# Swapping antibody side chains against a Eubacteriales carrier domain-containing protein

The target is a carrier domain-containing protein from Eubacteriales: MKEITKEEILEIVNSVQGVEVTINQCDDNLLELGLDSIKFIQIIVSLEETFECEIPDEKLLLTEMNSISKMLEVIQLAVSESNKSTFESSDI

The starting antibody Fv, numbered sequentially along each chain (VH and VL), is: VH: EVQLQQSGAELVKPGSSVKISCKTSGDDFKFGFMNWVKQSHGKSLEWIGNIFPGNGNTRYNQKFKGKATLTVDKSSSTAYIQLNSLTSEDSAVYYCARAARFETGDYGYALAYWGQGTTLTVSS VL: DIVMTQSPASLSASVGDTVTITCRASEFIDNYLTWYQQKQGGSPQLLVYAASNLGDAVPSRFSGSGSGTQFSLKINRLQPEDFGTYYCQHSLTPLLAFGGGTKLEIK

Predicted complex (target, then binder):
């Protein structure tokens, strides 16, 4: 299974208009860098669309996803659960 | 090897529209910004805009807002630029170029891969 | 908007010469500066990235330097294949801008 990188998360975050985060800021709290709730939602939609996954509701919290590094952890898990479900279905 | 193959030359009349394609092979199309660049004959390069293929989000140089529309088709790994309301000033070579996204250190948005260019001639 | 100012606009030189091309950014761009080479009839090609790192298969006679707002491309011992047009570009953000280009012609 391909491992997701923080560079991939960073590209998706920076694809949202008005958001500019550098590789050195991957552990920084994005709210303290000026991210607002509208841009956060746009980033979530962009992550789910690009990785073709669903982020669990309990992870859709700013405390769970307020940095590139935290987004990576959540997305890695969400993609792993999606692939696991697809794989088990095809084993019938 | 990442390769970008553009559609062929276009000869069109003023006031019309044209759509130029850029087919990508050799990488994961969803990642890496796809950029479009204009070069008028004998002149410098102008950045038109880019699109992130994974989600279709776009950015435009203000000069080209309303002139250019960028899209992607993920199933065919192809990016498109549509140019509207063409005039003779739109005659140029148009390049697609792929951003480098995973190089060492400070990666930036350097354009590592370029298409061969598509010549557009707008003439009455 | 970050504006890139490149000089000179054109330069004549002989094979074996050493030449320097400069590029200035209107705002701080750290070391996120890229140089491209475009030969007659061809597409631009990546030459230098992150101000000083050579692209693949680029000869060591090319060197980039600078940071902040001022950058240079140096070509030692010019070869016939080095003649063409050179462009700088900032690559700090996804909103890109090119310099005006430097045409390097054989004397």

Nothing here is measured: every structure and every outcome is a computed prediction.

## 1. VH Phe33 to Leu

VH Phe33, in CDR-H1, rests against the target's Ser15. Is leucine expected to raise or lower affinity?

Lower it, by a lot. The variant has no reliable modelled pose, which suggests that a smaller, branched side chain cannot replace the flat ring.

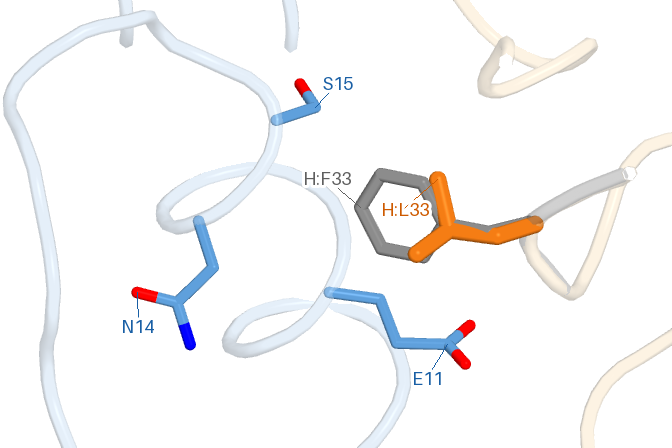
VH Phe33 to Leu, overlaid on the earlier pose near Glu11, Asn14 and Ser15, with the old side chain gray, the new one orange and target residues blue. The close-ups each come from a single predicted structure, whose polar contacts are dashed; the text follows the consensus of the predictions, so the two can differ.

## 2. VH Phe52 to Tyr

In CDR-H2, VH Phe52 packs against the target's helical Glu11, Ile12 and Ser15. Does tyrosine make a better or worse predicted binder?

A better one, and it becomes the template. The ring keeps its packing and adds a hydrogen bond to Glu11, probably because the hydroxyl suits that carboxylate. Nearby, VH Asn55 and VH Asn57 gain hydrogen bonds to the target's Thr50 and Ser46 respectively, though VH Asn57 loses one to the Ser15 backbone.

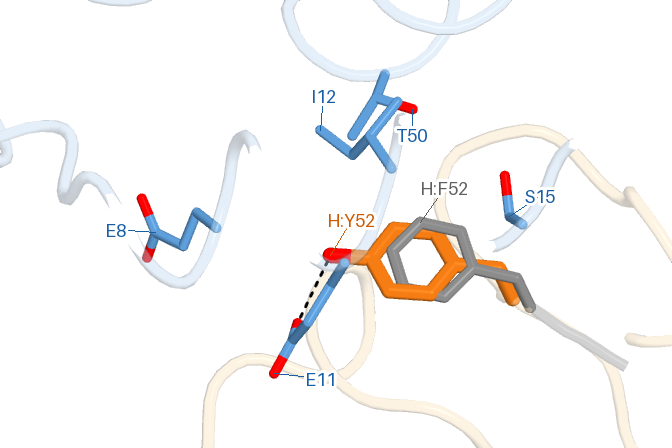
VH Phe52 to Tyr, with target Glu11, Ile12 and Ser15.

## 3. VH Asn57 to Tyr

VH Asn57, also in CDR-H2, hydrogen-bonds to the target's Ser15 and Ser46. With tyrosine here, is modelled binding tighter or looser?

Looser. The ring lies against Ser15, Val16 and Gln42 and bonds to the Gln42 backbone, but both serine bonds from this position disappear. A compact amide seems better suited to bridging two hydroxyls.

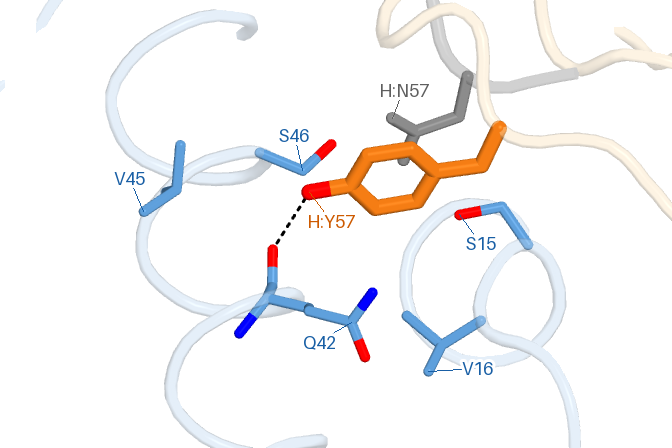
VH Asn57 to Tyr, with target Ser15, Val16, Gln42 and Ser46.

## 4. VL Thr93 to Asn

VL Thr93, in CDR-L3, sits against Glu20 in a target loop. Should we expect asparagine to enhance or reduce affinity?

Neither: the prediction is about the same, so threonine stays. Asparagine only grazes Glu20, suggesting that the original contact contributes little.

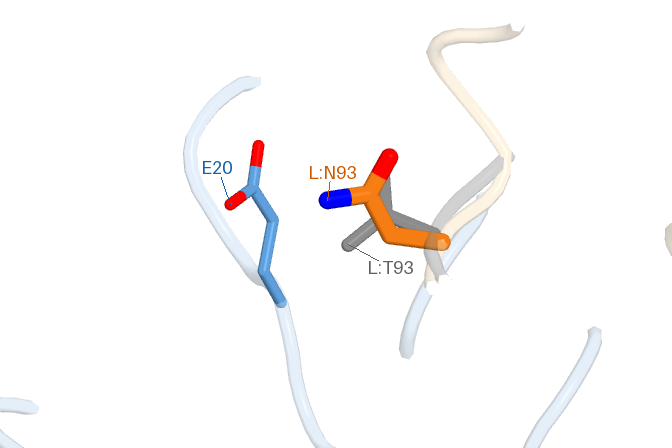
VL Thr93 to Asn, with target Glu20.

## 5. VH Gly32 to Asn

The backbone of VH Gly32, in CDR-H1, hydrogen-bonds to the target's Glu11. Is the asparagine variant predicted to be a better or worse binder?

Far worse. That bond vanishes, as do those from VH Tyr52 to Glu11 and from VH Asn55 to Thr50. A side chain here may disturb how the loop settles against the helix.

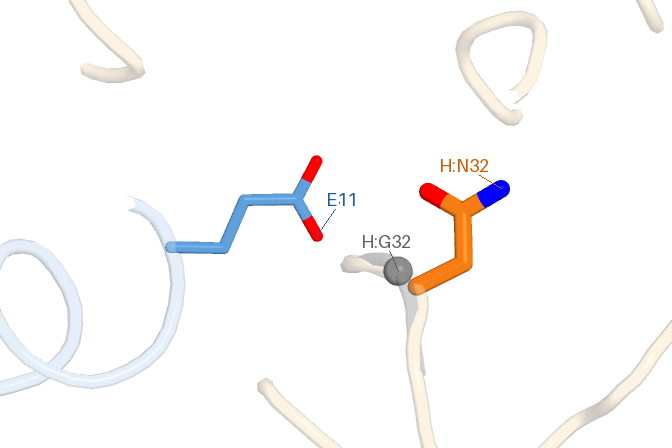
VH Gly32 to Asn, with target Glu11.

## 6. VH Gly54 to Asn

VH Gly54, in CDR-H2, just brushes the target's Glu49 and Thr50. Does asparagine tighten or loosen the predicted binding?

It loosens it sharply. The amide hydrogen-bonds to Thr50, but VH Lys30 loses its bond to the Thr50 backbone, and VH Phe31 leaves Glu8 and Phe51. Making room for the side chain apparently displaces more valuable contacts.

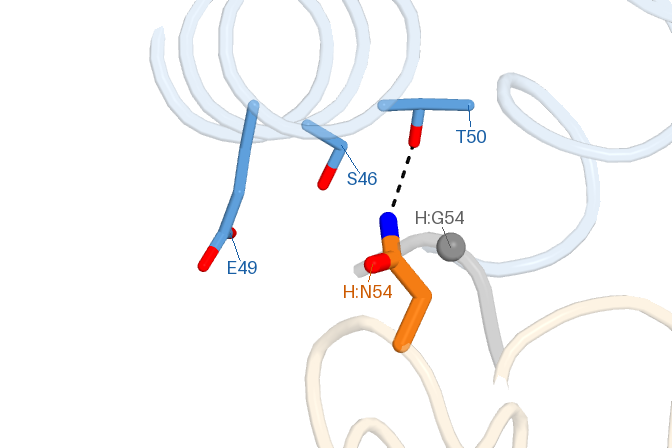
VH Gly54 to Asn, with target Ser46, Glu49 and Thr50.

## 7. VH Gly54 to His

The same glycine, lightly touching the target's Glu49 and Thr50, now becomes histidine. Is affinity expected to rise or fall?

To fall steeply. No convincing pose emerges, plausibly because a ring needs more space than this spot offers.

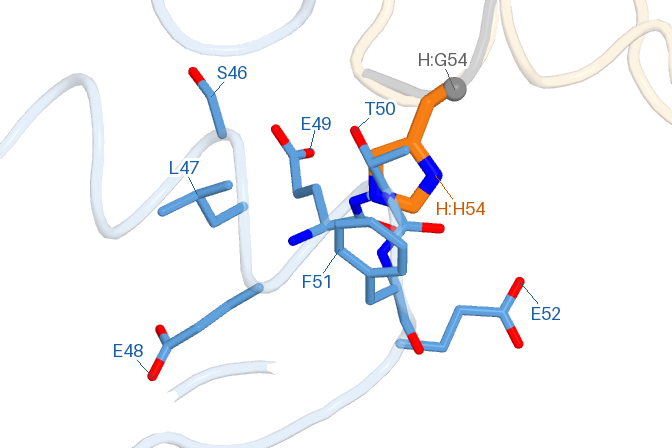
VH Gly54 to His, overlaid on the earlier pose beside target Ser46 through Glu52.

## 8. VH Asp106 to Tyr

VH Asp106, in CDR-H3, has no lasting contact with the target. Does tyrosine improve or worsen the predicted binder?

It improves it, and the swap joins the template. The ring packs against the target's Glu7, Leu10 and Ile23, while VL Tyr32 reaches Ile23 and VL Asp30 bonds to Asn24. Covering hydrophobic surface likely helps, as may removing a negative charge near an acidic target.

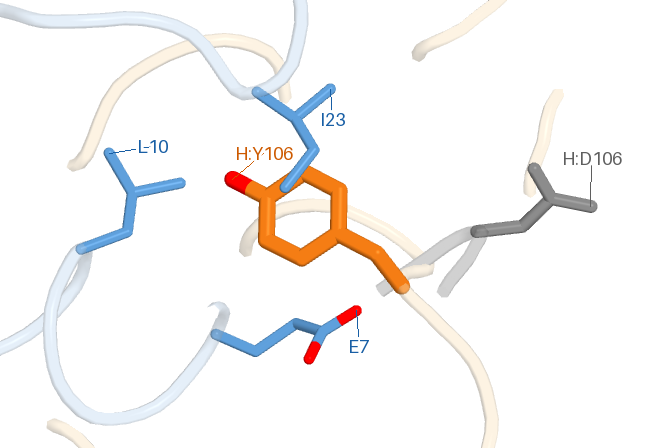
VH Asp106 to Tyr, with target Glu7, Leu10 and Ile23 and the old binder overlaid on the new pose.

## 9. VH Gly54 to Asp

Back at VH Gly54, which skims the target's Glu49 and Thr50, would aspartate give tighter or looser modelled binding?

Much looser. Its carboxylate lands near the like charge of Glu49, and VH Lys30 loses hold of Thr50 and Glu52. Repulsion may contribute, but asparagine and histidine also fare badly, so crowding is the likelier common cause.

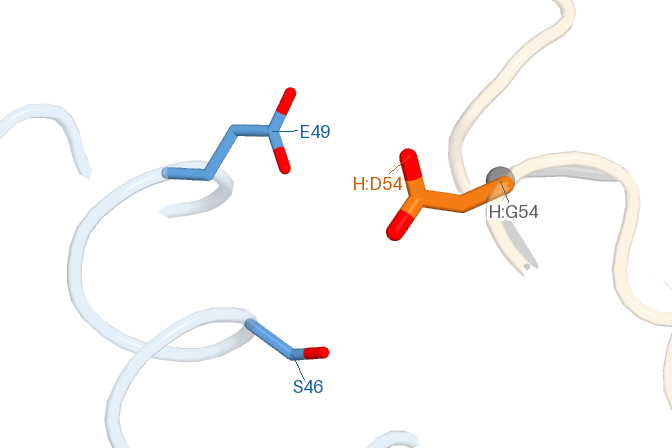
VH Gly54 to Asp, with target Ser46 and Glu49 and the old binder overlaid on the new pose.

## 10. VH Tyr52 to Arg

VH Tyr52 bonds to the target's Glu11 and packs along Glu11, Ile12 and Ser15. Is arginine expected to enhance or reduce affinity?

To reduce it greatly, leaving no dependable pose. Arginine could in principle pair with Glu11, but this site seems to need an aromatic ring's shape.

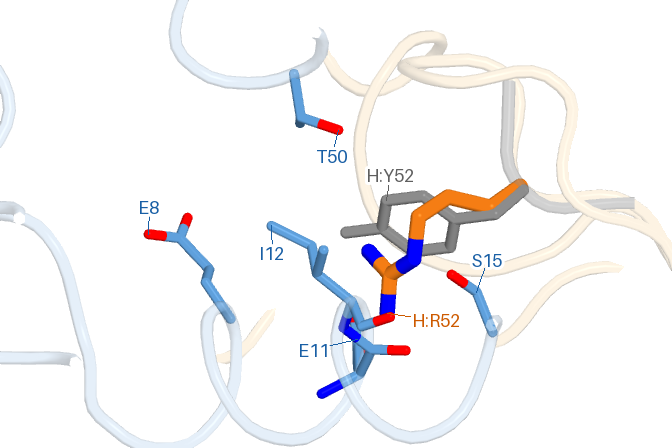
VH Tyr52 to Arg, overlaid on the earlier pose near target Glu11, Ile12 and Ser15.

## 11. VH Tyr109 to Ile

VH Tyr109, in CDR-H3, hydrogen-bonds to the target's Asn14. Is the predicted binder better or worse with isoleucine?

Worse. Isoleucine makes no stable target contact, presumably because it lacks both the reach and the hydroxyl.

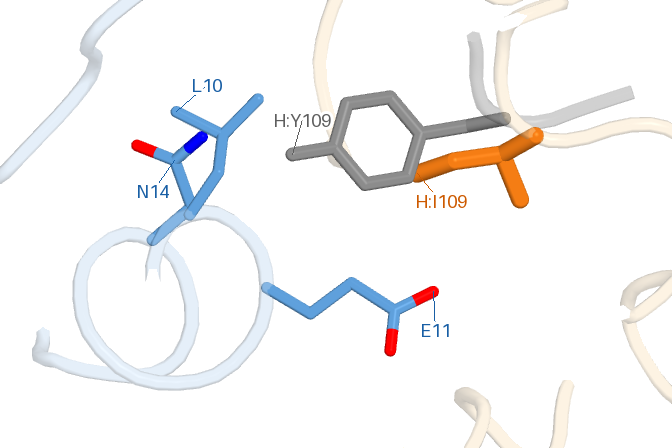
VH Tyr109 to Ile, with target Leu10, Glu11 and Asn14.

## 12. VH Lys30 to Gln

In CDR-H1, VH Lys30 bonds to the target's Thr50 backbone and forms a salt bridge with Glu52. Is the glutamine variant predicted to bind more tightly or more loosely than the template?

More loosely. Both interactions go, leaving only a faint touch on Thr50. The shorter, neutral amide appears to be a poor substitute for a positive charge here.

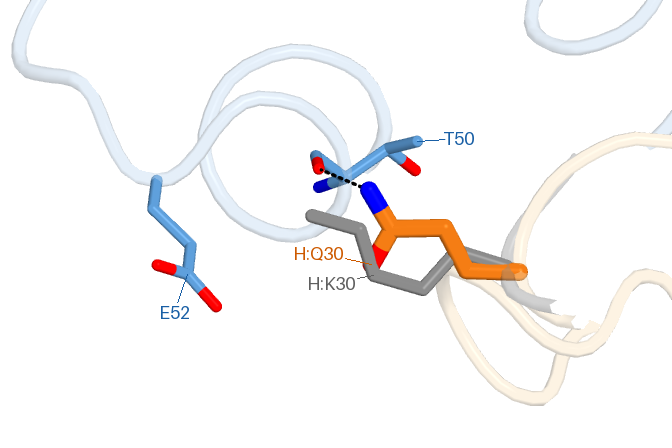
VH Lys30 to Gln, with target Thr50 and Glu52.

## 13. VL Thr93 to Tyr

In the current template, VL Thr93 hardly reaches the target's Glu20. Is tyrosine expected to raise or lower affinity?

Raise it, and the swap is carried forward. The ring packs against Glu20 and Thr22, although VL Tyr32 slips off Ile23. It probably spans a gap that threonine and asparagine are too short to fill.

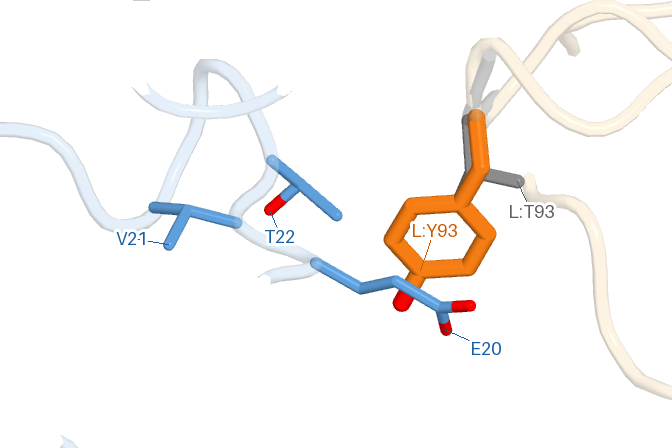
VL Thr93 to Tyr, with target Glu20, Val21 and Thr22.

## 14. VH Phe33 to Tyr

VH Phe33 now lies against the target's Glu11 and Ser15. Does adding a hydroxyl make a better or worse predicted binder?

A worse one. Tyrosine keeps the packing and adds hydrogen bonds to the backbone of both residues, so the contacts do not explain the setback.

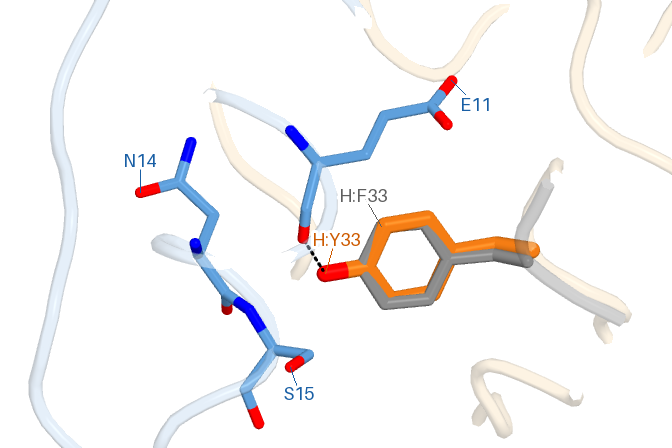
VH Phe33 to Tyr, with target Glu11, Asn14 and Ser15.

## 15. VH Gly32 to Arg

By this stage VH Gly32 makes only slight contact with the target's Glu11. Would arginine tighten or loosen modelled binding?

Loosen it drastically, with no credible pose. Together with the asparagine result, this suggests that the loop needs glycine's small size or flexibility, even with an opposite charge on offer.

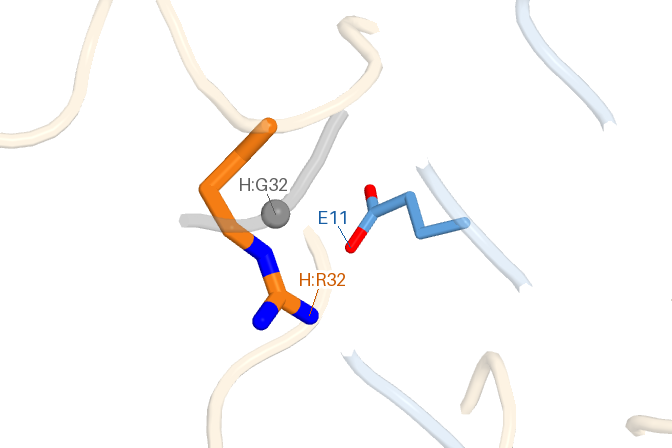
VH Gly32 to Arg, with target Glu11.

## 16. VH Asn57 to Tyr

VH Asn57 still bonds to the target's Ser15 and Ser46, but the template has since acquired VH Tyr106 and VL Tyr93. In this setting, is tyrosine expected to enhance or reduce affinity?

To reduce it, this time severely. The ring again meets Ser15, Val16 and Gln42 at the cost of both serine bonds. It also lacks the earlier bond to the Gln42 backbone, which may explain the larger drop.

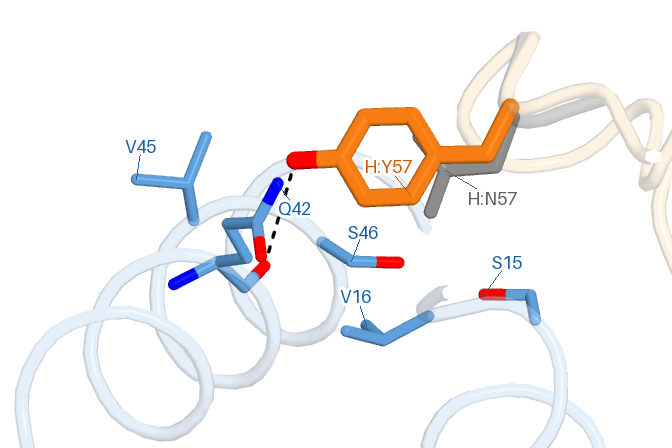
VH Asn57 to Tyr, with target Ser15, Val16, Gln42 and Ser46.

## 17. VH Phe31 to Gln

VH Phe31, in CDR-H1, nestles against the target's Glu8, Thr50 and Phe51. Is the glutamine variant a better or worse predicted binder?

Far worse, and no trustworthy pose is found. The ring touches two target helices at once, an anchoring role that a flexible, polar side chain probably cannot fill.

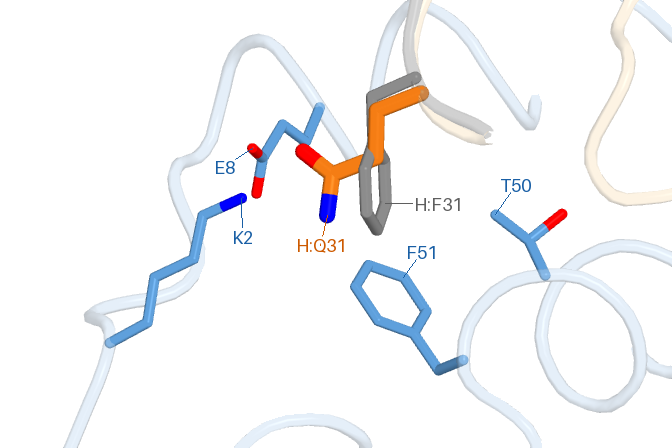
VH Phe31 to Gln, overlaid on the earlier pose near target Glu8, Thr50 and Phe51.

## What this target wants

The best design combines VH Phe52 to Tyr, VH Asp106 to Tyr and VL Thr93 to Tyr. It is predicted to bind far better than the starting antibody, with a confidently modelled interface.

Its sequence is: VH: EVQLQQSGAELVKPGSSVKISCKTSGDDFKFGFMNWVKQSHGKSLEWIGNIYPGNGNTRYNQKFKGKATLTVDKSSSTAYIQLNSLTSEDSAVYYCARAARFETGYYGYALAYWGQGTTLTVSS VL: DIVMTQSPASLSASVGDTVTITCRASEFIDNYLTWYQQKQGGSPQLLVYAASNLGDAVPSRFSGSGSGTQFSLKINRLQPEDFGTYYCQHSLYPLLAFGGGTKLEIK

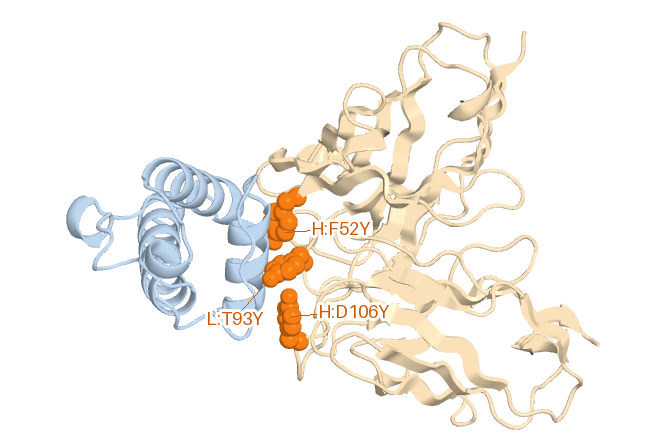
The final complex, with the target pale blue, the binder pale orange and the changed side chains as orange spheres.

The predictions favor aromatic rings against the target's helices: VH Phe31 on Glu8, Thr50 and Phe51, VH Phe33 on Glu11 and Ser15, and VH Tyr52 on Glu11, Ile12 and Ser15. They also favor tyrosine at two positions where smaller residues make little contact, with VH Tyr106 covering Glu7, Leu10 and Ile23, and VL Tyr93 covering Glu20 and Thr22.

Around these rings, they favor well-placed polar groups: VH Lys30 for the target's Thr50 and Glu52, VH Asn57 for Ser15 and Ser46, and VH Tyr109 for Asn14. VH Asn55 and VH Arg59 supply further hydrogen bonds, though neither is tested by a swap.

They argue against replacing VH Gly32 or VH Gly54, trading the central rings for non-aromatic residues, or putting tyrosine at VH position 33 or 57. Even on this acidic target, neither a new positive charge nor an extra hydrogen bond is enough by itself to improve predicted binding.